The target is a LuxR C-terminal-related transcriptional regulator from Armatimonas sp., possibly just one domain of it: MSEVTKFELMPCLKALLDCCIEKGTTDTHVLAESLSLSEETVDTYWKRIKATLGIQKRHEAVRLVREGRILSKYSAKPGGGVKAKAFRATKVSHFLGLAA

The starting binder is an antibody Fv: VH: EVQLQQSGAELVKPGASVKLSCTASGFTFNDDETHWVKQRPEQGLEWIGRILTNLGETKYDPKFQGKATITADTSSNAAYLQLSSLTSEDTAVYFCARPGRSYYYWGQGTLVTVSS VL: DIVLTQSPASLAVSLGQRATISCRASESPDGEDPIYLHWYQQKPGQPPKLLIYRVSNLQSGIPTRFSGSGSRTDFTLTINPVEADDVATYYCQQSLDGVMAFGGGTKLEIK

Backbone model:
């Protein structure tokens, strides 16, 4: 395994990116509908993703997910990160784990 | 139907604190985001701040730093605004707002009157 | 932070005529993001009532004589024709990065 830079994102941000892979799009309207979020919240999440990853375009974040370079911030911690539970109700993380 | 229900009017003395509530019902959105807005009598709308529970973020307008504390309880679909060290400048109607798909839903407002 | 400059501060219009309200933003979102600029009507003792969302979309139940337009940083609410029920204060509001900004308001009166 080569040494590559990995990034940690809050669970809700990782769920947004996983949804992009599942739906094959970065479109705000599709993502908002799929995750039951407001469109404004989806765009806020994109701004946080871009700032955290130091990127300009949405597709750059999706590429990093496909390359296995994006981790959920609380995914490895016992008993942590329960606030993102509602975003996982769709089983998106289970399905999208296969795409990585 | 989507509704934001705010707590009842408050009559409080200078120097006290007050905690206002905003409870969401009929929401199917997962945003868990609440904004608070102040409107003094005959004045415009002032954004106080908001809480983004899913990001663990709370942000305030600099004007309200130290005055306002915003919290939320996801299990009860409620958000709270606490105002401290009350003065006559804090007499206002306080609104909560939460995002829907394309626009915000607003609560009915809570009147806070600070009087000696 | 985004700043909204609304003009005029007050406006007197004859019944049946056109009212035009301007809102200018200090910055615009990047090209991938929609513009979350909304228009509200507020009457005394009531919360703001949504008229127009995301620049130009008419809210359900709002008369078609209300319309919104604009792009980037310059936005307009148009009321045509003005009716007596339109006496109110109007606010623009824009959200960017989870922060709300409000215009200073425009009081509409009948001449």
């Amino acid at each position: 395994m080569s040494e590559v830079t990995k990034f940690e994102l809050m669970p809700c941000l990782k769920a947004l990116l996983d949804c992009c892979i599942e739906k094959g799009t970065t479109d705000t309207h599709v993502l908002a509908e799929s995750l039951s979020l407001s469109e404004e919240t989806v765009d806020t999440y994109w701004k946080r993703i871009k700032a955290t990853l130091g990127i300009q375009k949405r597709h750059e974040a999706v590429r990093l997910v496909r390359e296995g370079r994006i981790l959920s911030k609380y995914s490895a911690k016992p008993g942590g990160g329960v606030k993102a539970k509602a975003f996982r109700a769709t089983k998106v993380s289970h399905f999208l784990g296969l795409a990585a | 139907e989507v509704q934001l229900q705010q707590s009842g009017a408050e009559l409080v003395k200078p120097g006290a604190s007050v905690k206002l509530s905003c409870t969401a019902s009929g929401f199917t959105f997962n945003d868990d985001e609440t904004h608070w807005v102040k409107q003094r009598p005959e004045q415009g709308l002032e954004w106080i701040g908001r809480i983004l529970t899913n990001l663990g973020e709370t942000k305030y307008d600099p004007k309200f730093q130290g005055k306002a504390t915003i919290t939320a309880d996801t299990s009860s679909n409620a958000a709270y605004l606490q105002l401290s060290s009350l003065t006559s400048e804090d007499t206002a109607v306080y609104f909560c707002a939460r995002p829907g798909r394309s626009y915000y839903y607003w609560g009915q407002g809570t009147l806070v009157t600070v009087s000696s | 932070d985004i700043v909204l400059t609304q003009s005029p501060a007050s406006l007197a219009v004859s019944l049946g005529q056109r009212a035009t309200i301007s809102c200018r933003a200090s910055e615009s979102p990047d090209g991938e993001d929609p513009i979350y600029l909304h228009w509200y009507q507020q009457k005394p003792g009531q919360p703001p009532k949504l008229l127009i969302y995301r620049v130009s979309n008419l809210q359900s139940g709002i008369p078609t004589r209300f319309s919104g337009s604009g792009s980037r940083t310059d936005f307009t609410l148009t009321i045509n024709p003005v009716e007596a029920d339109d006496v109110a204060t109007y606010y623009c509001q824009q959200s960017l990065d989870g922060v709300m900004a409000f215009g200073g308001g425009t009081k509409l009166e009948i001449k």

The site centers on a target helix with acidic E39, E40 and D43 at one end and basic K47 and R48 further along, flanked by the S36–S38 loop and a largely hydrophobic patch of C12, L13, Y45 and F87. Binder residues are labeled heavy or light, and all others are the target's. Numbering is sequential along each chain, not by an antibody scheme. All structures and binding effects here are computed, and none is measured.

Heavy L52D replaces a CDR-H2 leucine that only grazes T44 and R48. The variant is predicted to bind more strongly than the start. The aspartate finds no lasting partner, so direct contacts don't explain the gain, though a negative charge may suit the surroundings of R48. The substitution is carried forward.

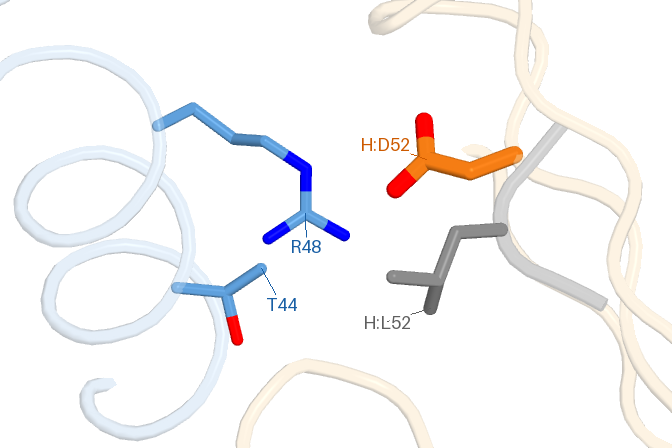
Heavy L52D near T44 and R48, with the old side chain gray, the new one orange and target residues blue. Each close-up shows one of several predicted models, with close polar atoms joined by dashes; the text counts only contacts that most of the models share.

Heavy R101H changes a CDR-H3 arginine lying loosely against target E33, S38 and E39. The modelled interaction is essentially unaffected, and arginine stays. Histidine sits just as loosely by L37, S38 and E39, so it probably trades one marginal contact for another.

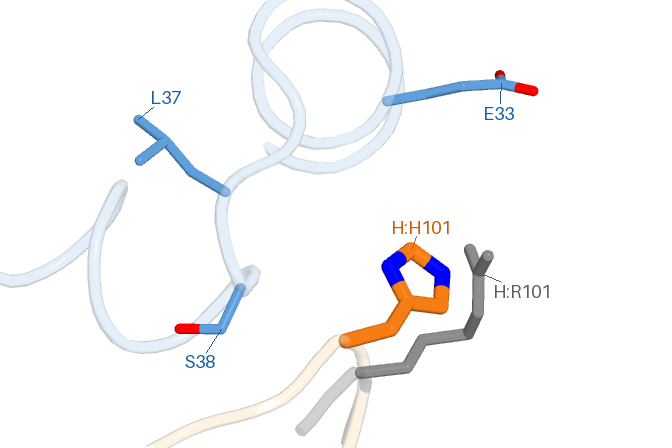
Heavy R101H with target E33, L37 and S38.

Heavy T53F enlarges a CDR-H2 threonine that brushes A84. This variant is expected to bind more weakly than the best design so far. The ring does rest against A86, so the cause is unclear, but accommodating its bulk may cost more than that contact returns.

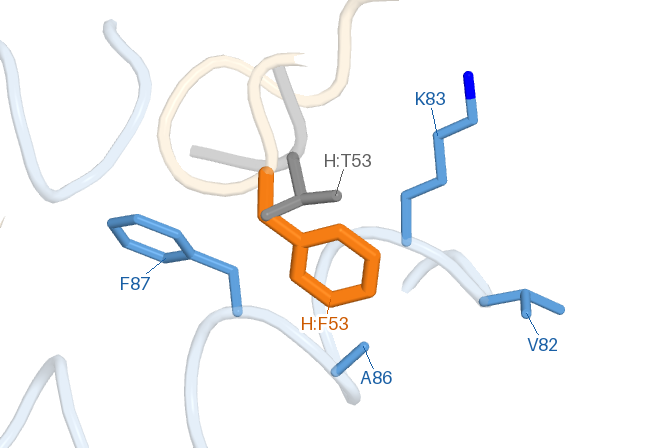
Heavy T53F with V82, K83, A86 and F87.

Heavy N54F replaces an asparagine that nestles against C12 and F87 and hydrogen-bonds to Y45. The prediction is strongly unfavorable. The variant cannot be placed reliably on the target, but a plausible reason is that phenylalanine is too large here and cannot make the hydrogen bond.

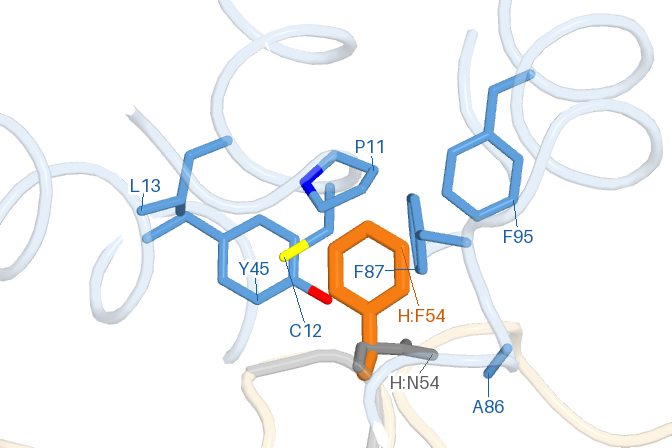
Heavy N54F laid onto the earlier design's pose, with C12, L13, Y45 and F87.

Light D97R reverses the charge of a CDR-L3 aspartate that lies against K47 and forms a salt bridge with R48. The computed verdict is weaker binding. Arginine only skims K47, and heavy L55 and heavy E57 lose their packing against R48. A positive charge is probably unwelcome beside two basic residues.

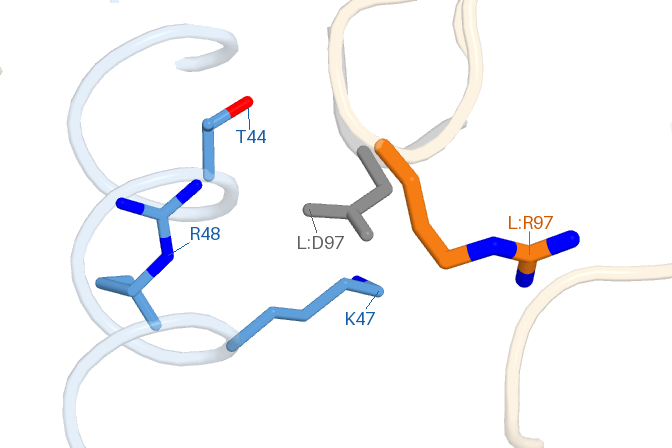
Light D97R with T44, K47 and R48.

Light Y36D replaces a CDR-L1 tyrosine that covers E39, E40 and D43, hydrogen-bonding to D43 and the E39 backbone. The binder is predicted to hold the target far less firmly. Aspartate still touches E40 but loses both bonds and brings its charge close to E40 and D43, likely adding repulsion to the loss of the ring.

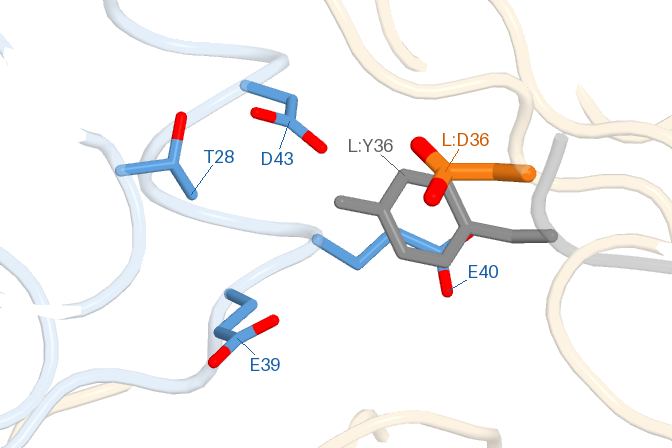
Light Y36D with T28, E39, E40 and D43.

Heavy N30Y alters a CDR-H1 asparagine that touches F95 and hydrogen-bonds to the backbones of L35 and S36. The result is a much weaker predicted binder than the best design so far. Tyrosine keeps the backbone-to-backbone bond with S36 and leans on S36 and K91, but the L35 bond and F95 contact go. A short polar side chain seems to fit this spot better.

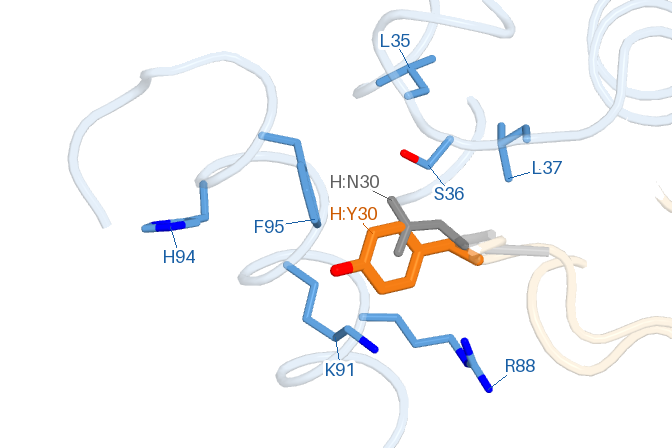
Heavy N30Y with L35, S36, K91 and F95.

Heavy G56E adds a side chain where a CDR-H2 glycine hardly reaches M10. The modelled interaction benefits. Glutamate lies against M10 and Y74 and hydrogen-bonds to Y74, probably gaining from surface that glycine leaves unused. It is kept alongside heavy L52D.

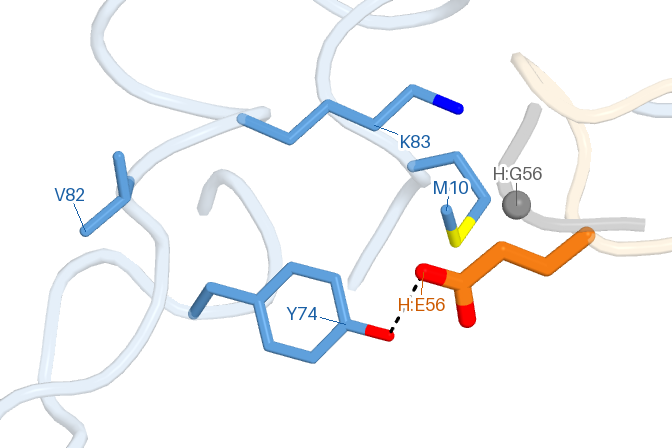
Heavy G56E with M10, Y74, V82 and K83.

Heavy F29S, heavy T58I and heavy P99I come together. The phenylalanine grazes S36 through S38, the threonine has no steady partner, and the proline brushes S38 and T41. This variant is expected to bind more strongly than the best design so far, and all three are kept. Heavy I99 packs against S38 and E40, while heavy S29 only skims S36 and heavy I58 makes no lasting contact. Heavy R101 gains a salt bridge to target E33, though light E32 loses one to K57. The new CDR-H3 contacts may explain the gain, but no substitution is tested alone.

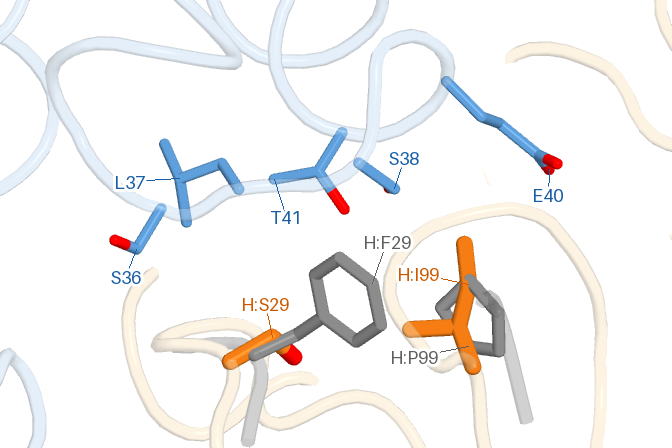
Heavy P99I and heavy F29S with S36, L37, S38, E40 and T41.

Heavy E56K, light D30R and light Y36I replace, respectively, the glutamate on M10 and Y74, an aspartate paired with K47, and the tyrosine over the acidic patch. The combination is computed to be unfavorable. The pose shifts, and lysine keeps the packing but not the Y74 bond, arginine loses K47, and isoleucine retains only E40. Any of these losses could contribute.

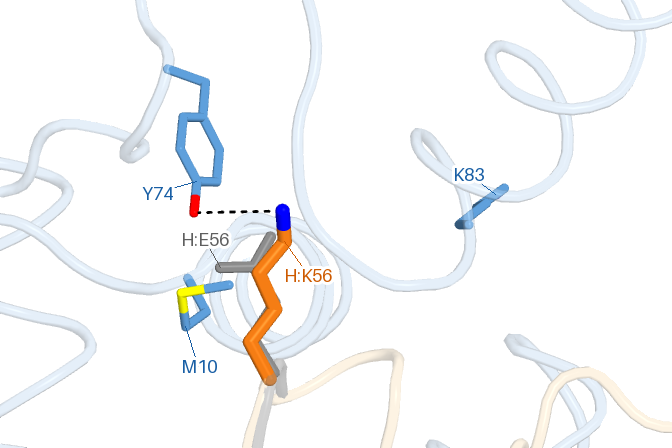
Heavy E56K with M10, Y74 and K83.

Heavy E56L, light Y36E and light D97E change the same glutamate and tyrosine, plus the aspartate paired with R48. The predicted verdict is much weaker binding. In a shifted pose, leucine touches M10 and K91 but leaves Y74, and light E97 loses the salt bridge. Light E36 puts an acid beside E40 and D43, echoing light Y36D, which makes it a likely but unproven contributor.

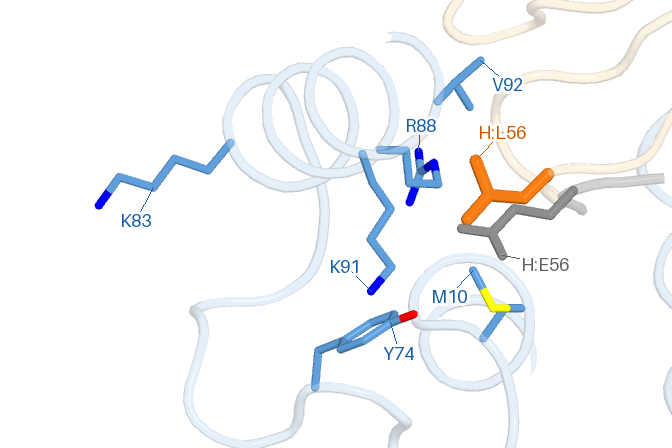
Heavy E56L with M10, Y74 and K91.

Heavy D31E lengthens an aspartate that touches L37 and hydrogen-bonds to S38 and T41. With it come heavy E56V, at the Y74 contact, and light G98K, at a glycine just reaching T44. The modelled binder holds the target less firmly. Heavy E31 preserves the hydrogen bonds and light K98 adds one to T41, but valine loses Y74 and the binder moves. That loss or the added bulk may outweigh the new bond.

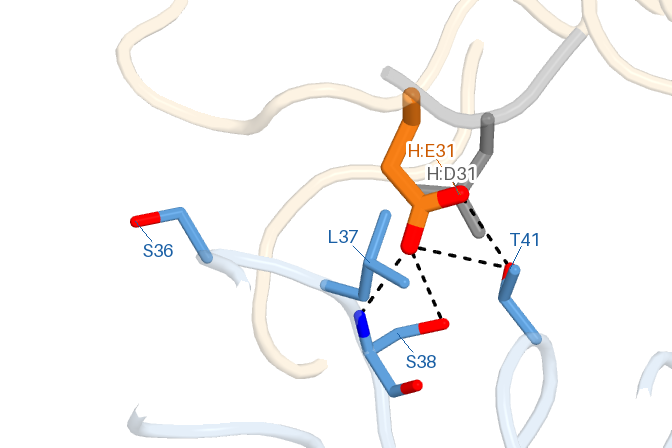
Heavy D31E with S36, L37, S38 and T41.

Light G98S changes only that glycine near T44. The predicted binder is comparable to the best design so far, so glycine stays. Serine also merely grazes T44, suggesting that a small side chain fits but adds little.

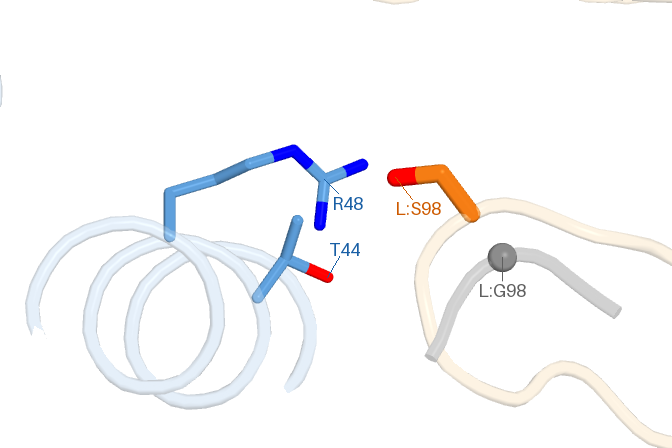
Light G98S with T44 and R48.

Heavy N30W, heavy E56K and light G98Y replace the asparagine bonded to L35, the glutamate bonded to Y74 and the glycine by T44. The computed interaction suffers badly. Tryptophan contacts F87, R88, K91 and F95, and tyrosine bonds to T41, yet the pose changes and the L35 and Y74 bonds disappear. As with heavy N30Y, aromatic packing seems a poor exchange, although the effects cannot be separated here.

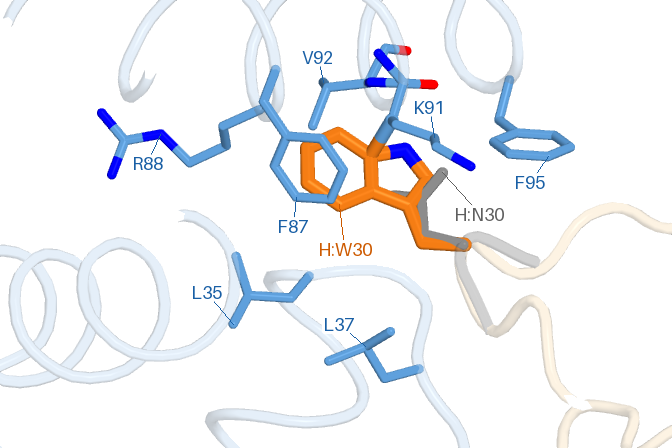
Heavy N30W with L35, F87, R88, K91 and F95.

Light D97T removes the charge from the aspartate contacting K47 and R48. Binding is expected to be on par with the best design so far, and aspartate is retained. Threonine still lies against K47, and its backbone hydrogen-bonds to R48. The salt bridge thus looks dispensable, suggesting that light D97R suffers from the charge or bulk it introduces.

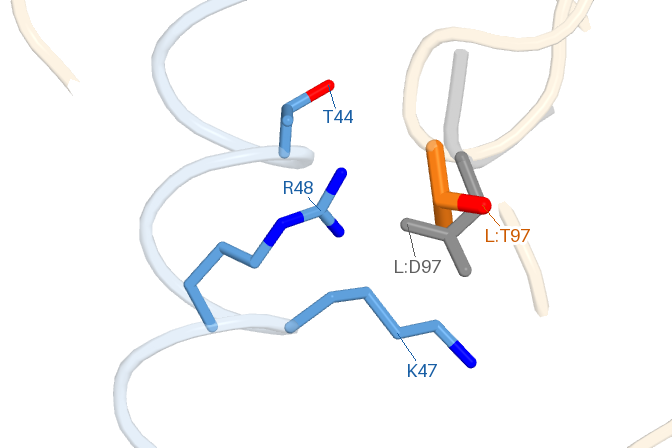
Light D97T with T44, K47 and R48.

Heavy D31E, heavy N54Q and light D97Y enlarge the residues that engage S38 and T41, Y45 and F87, and K47 and R48, respectively. The prediction is unfavorable. The binder shifts, with glutamate keeping its hydrogen bonds and tyrosine touching D43 and K47 and bonding to R48 through its backbone. Glutamine holds C12 but loses Y45 and F87, a plausible cause that this combination does not isolate.

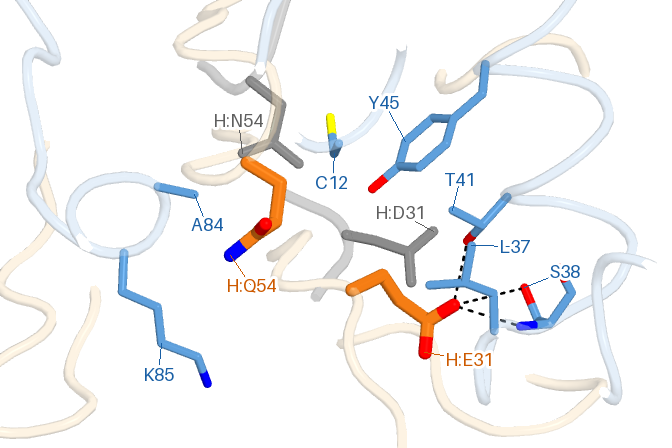
Heavy D31E and heavy N54Q with C12, L37, S38, T41 and Y45.

The best design overall carries heavy-chain substitutions F29S, L52D, G56E, T58I and P99I, has a confidently modelled interface, and is predicted to bind far better than the start: VH: EVQLQQSGAELVKPGASVKLSCTASGFTSNDDETHWVKQRPEQGLEWIGRIDTNLEEIKYDPKFQGKATITADTSSNAAYLQLSSLTSEDTAVYFCARIGRSYYYWGQGTLVTVSS VL: DIVLTQSPASLAVSLGQRATISCRASESPDGEDPIYLHWYQQKPGQPPKLLIYRVSNLQSGIPTRFSGSGSRTDFTLTINPVEADDVATYYCQQSLDGVMAFGGGTKLEIK

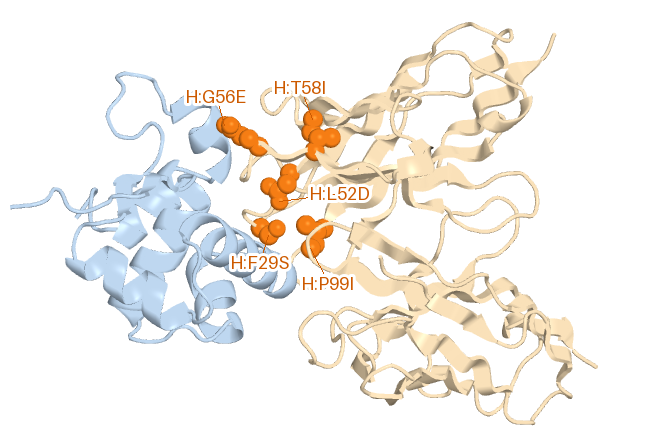
The final complex, with the target pale blue, the binder pale orange and side chains that differ from the start as orange spheres.

Against this target, the predictions favor well-fitted side chains that both pack and hydrogen-bond. The clearest cases are tyrosine at light 36 over E39, E40 and D43, compact asparagines at heavy 30 and heavy 54 for the L35 backbone and Y45, and glutamate at heavy 56 reaching M10 and Y74. Aspartate at heavy 52 is favored without a direct contact, while isoleucine at heavy 99 is supported only as part of its trio. Heavy D31 bonds to S38 and T41, and heavy E57, light D30 and light D97 offer acids to the K47–R48 patch, though threonine serves about as well at light 97.

The predictions argue against an acid at light 36, arginine at light 97, and aromatic rings at heavy 30, 53 or 54. Extra packing is not in itself a reason to expect tighter binding, especially when it costs an existing hydrogen bond.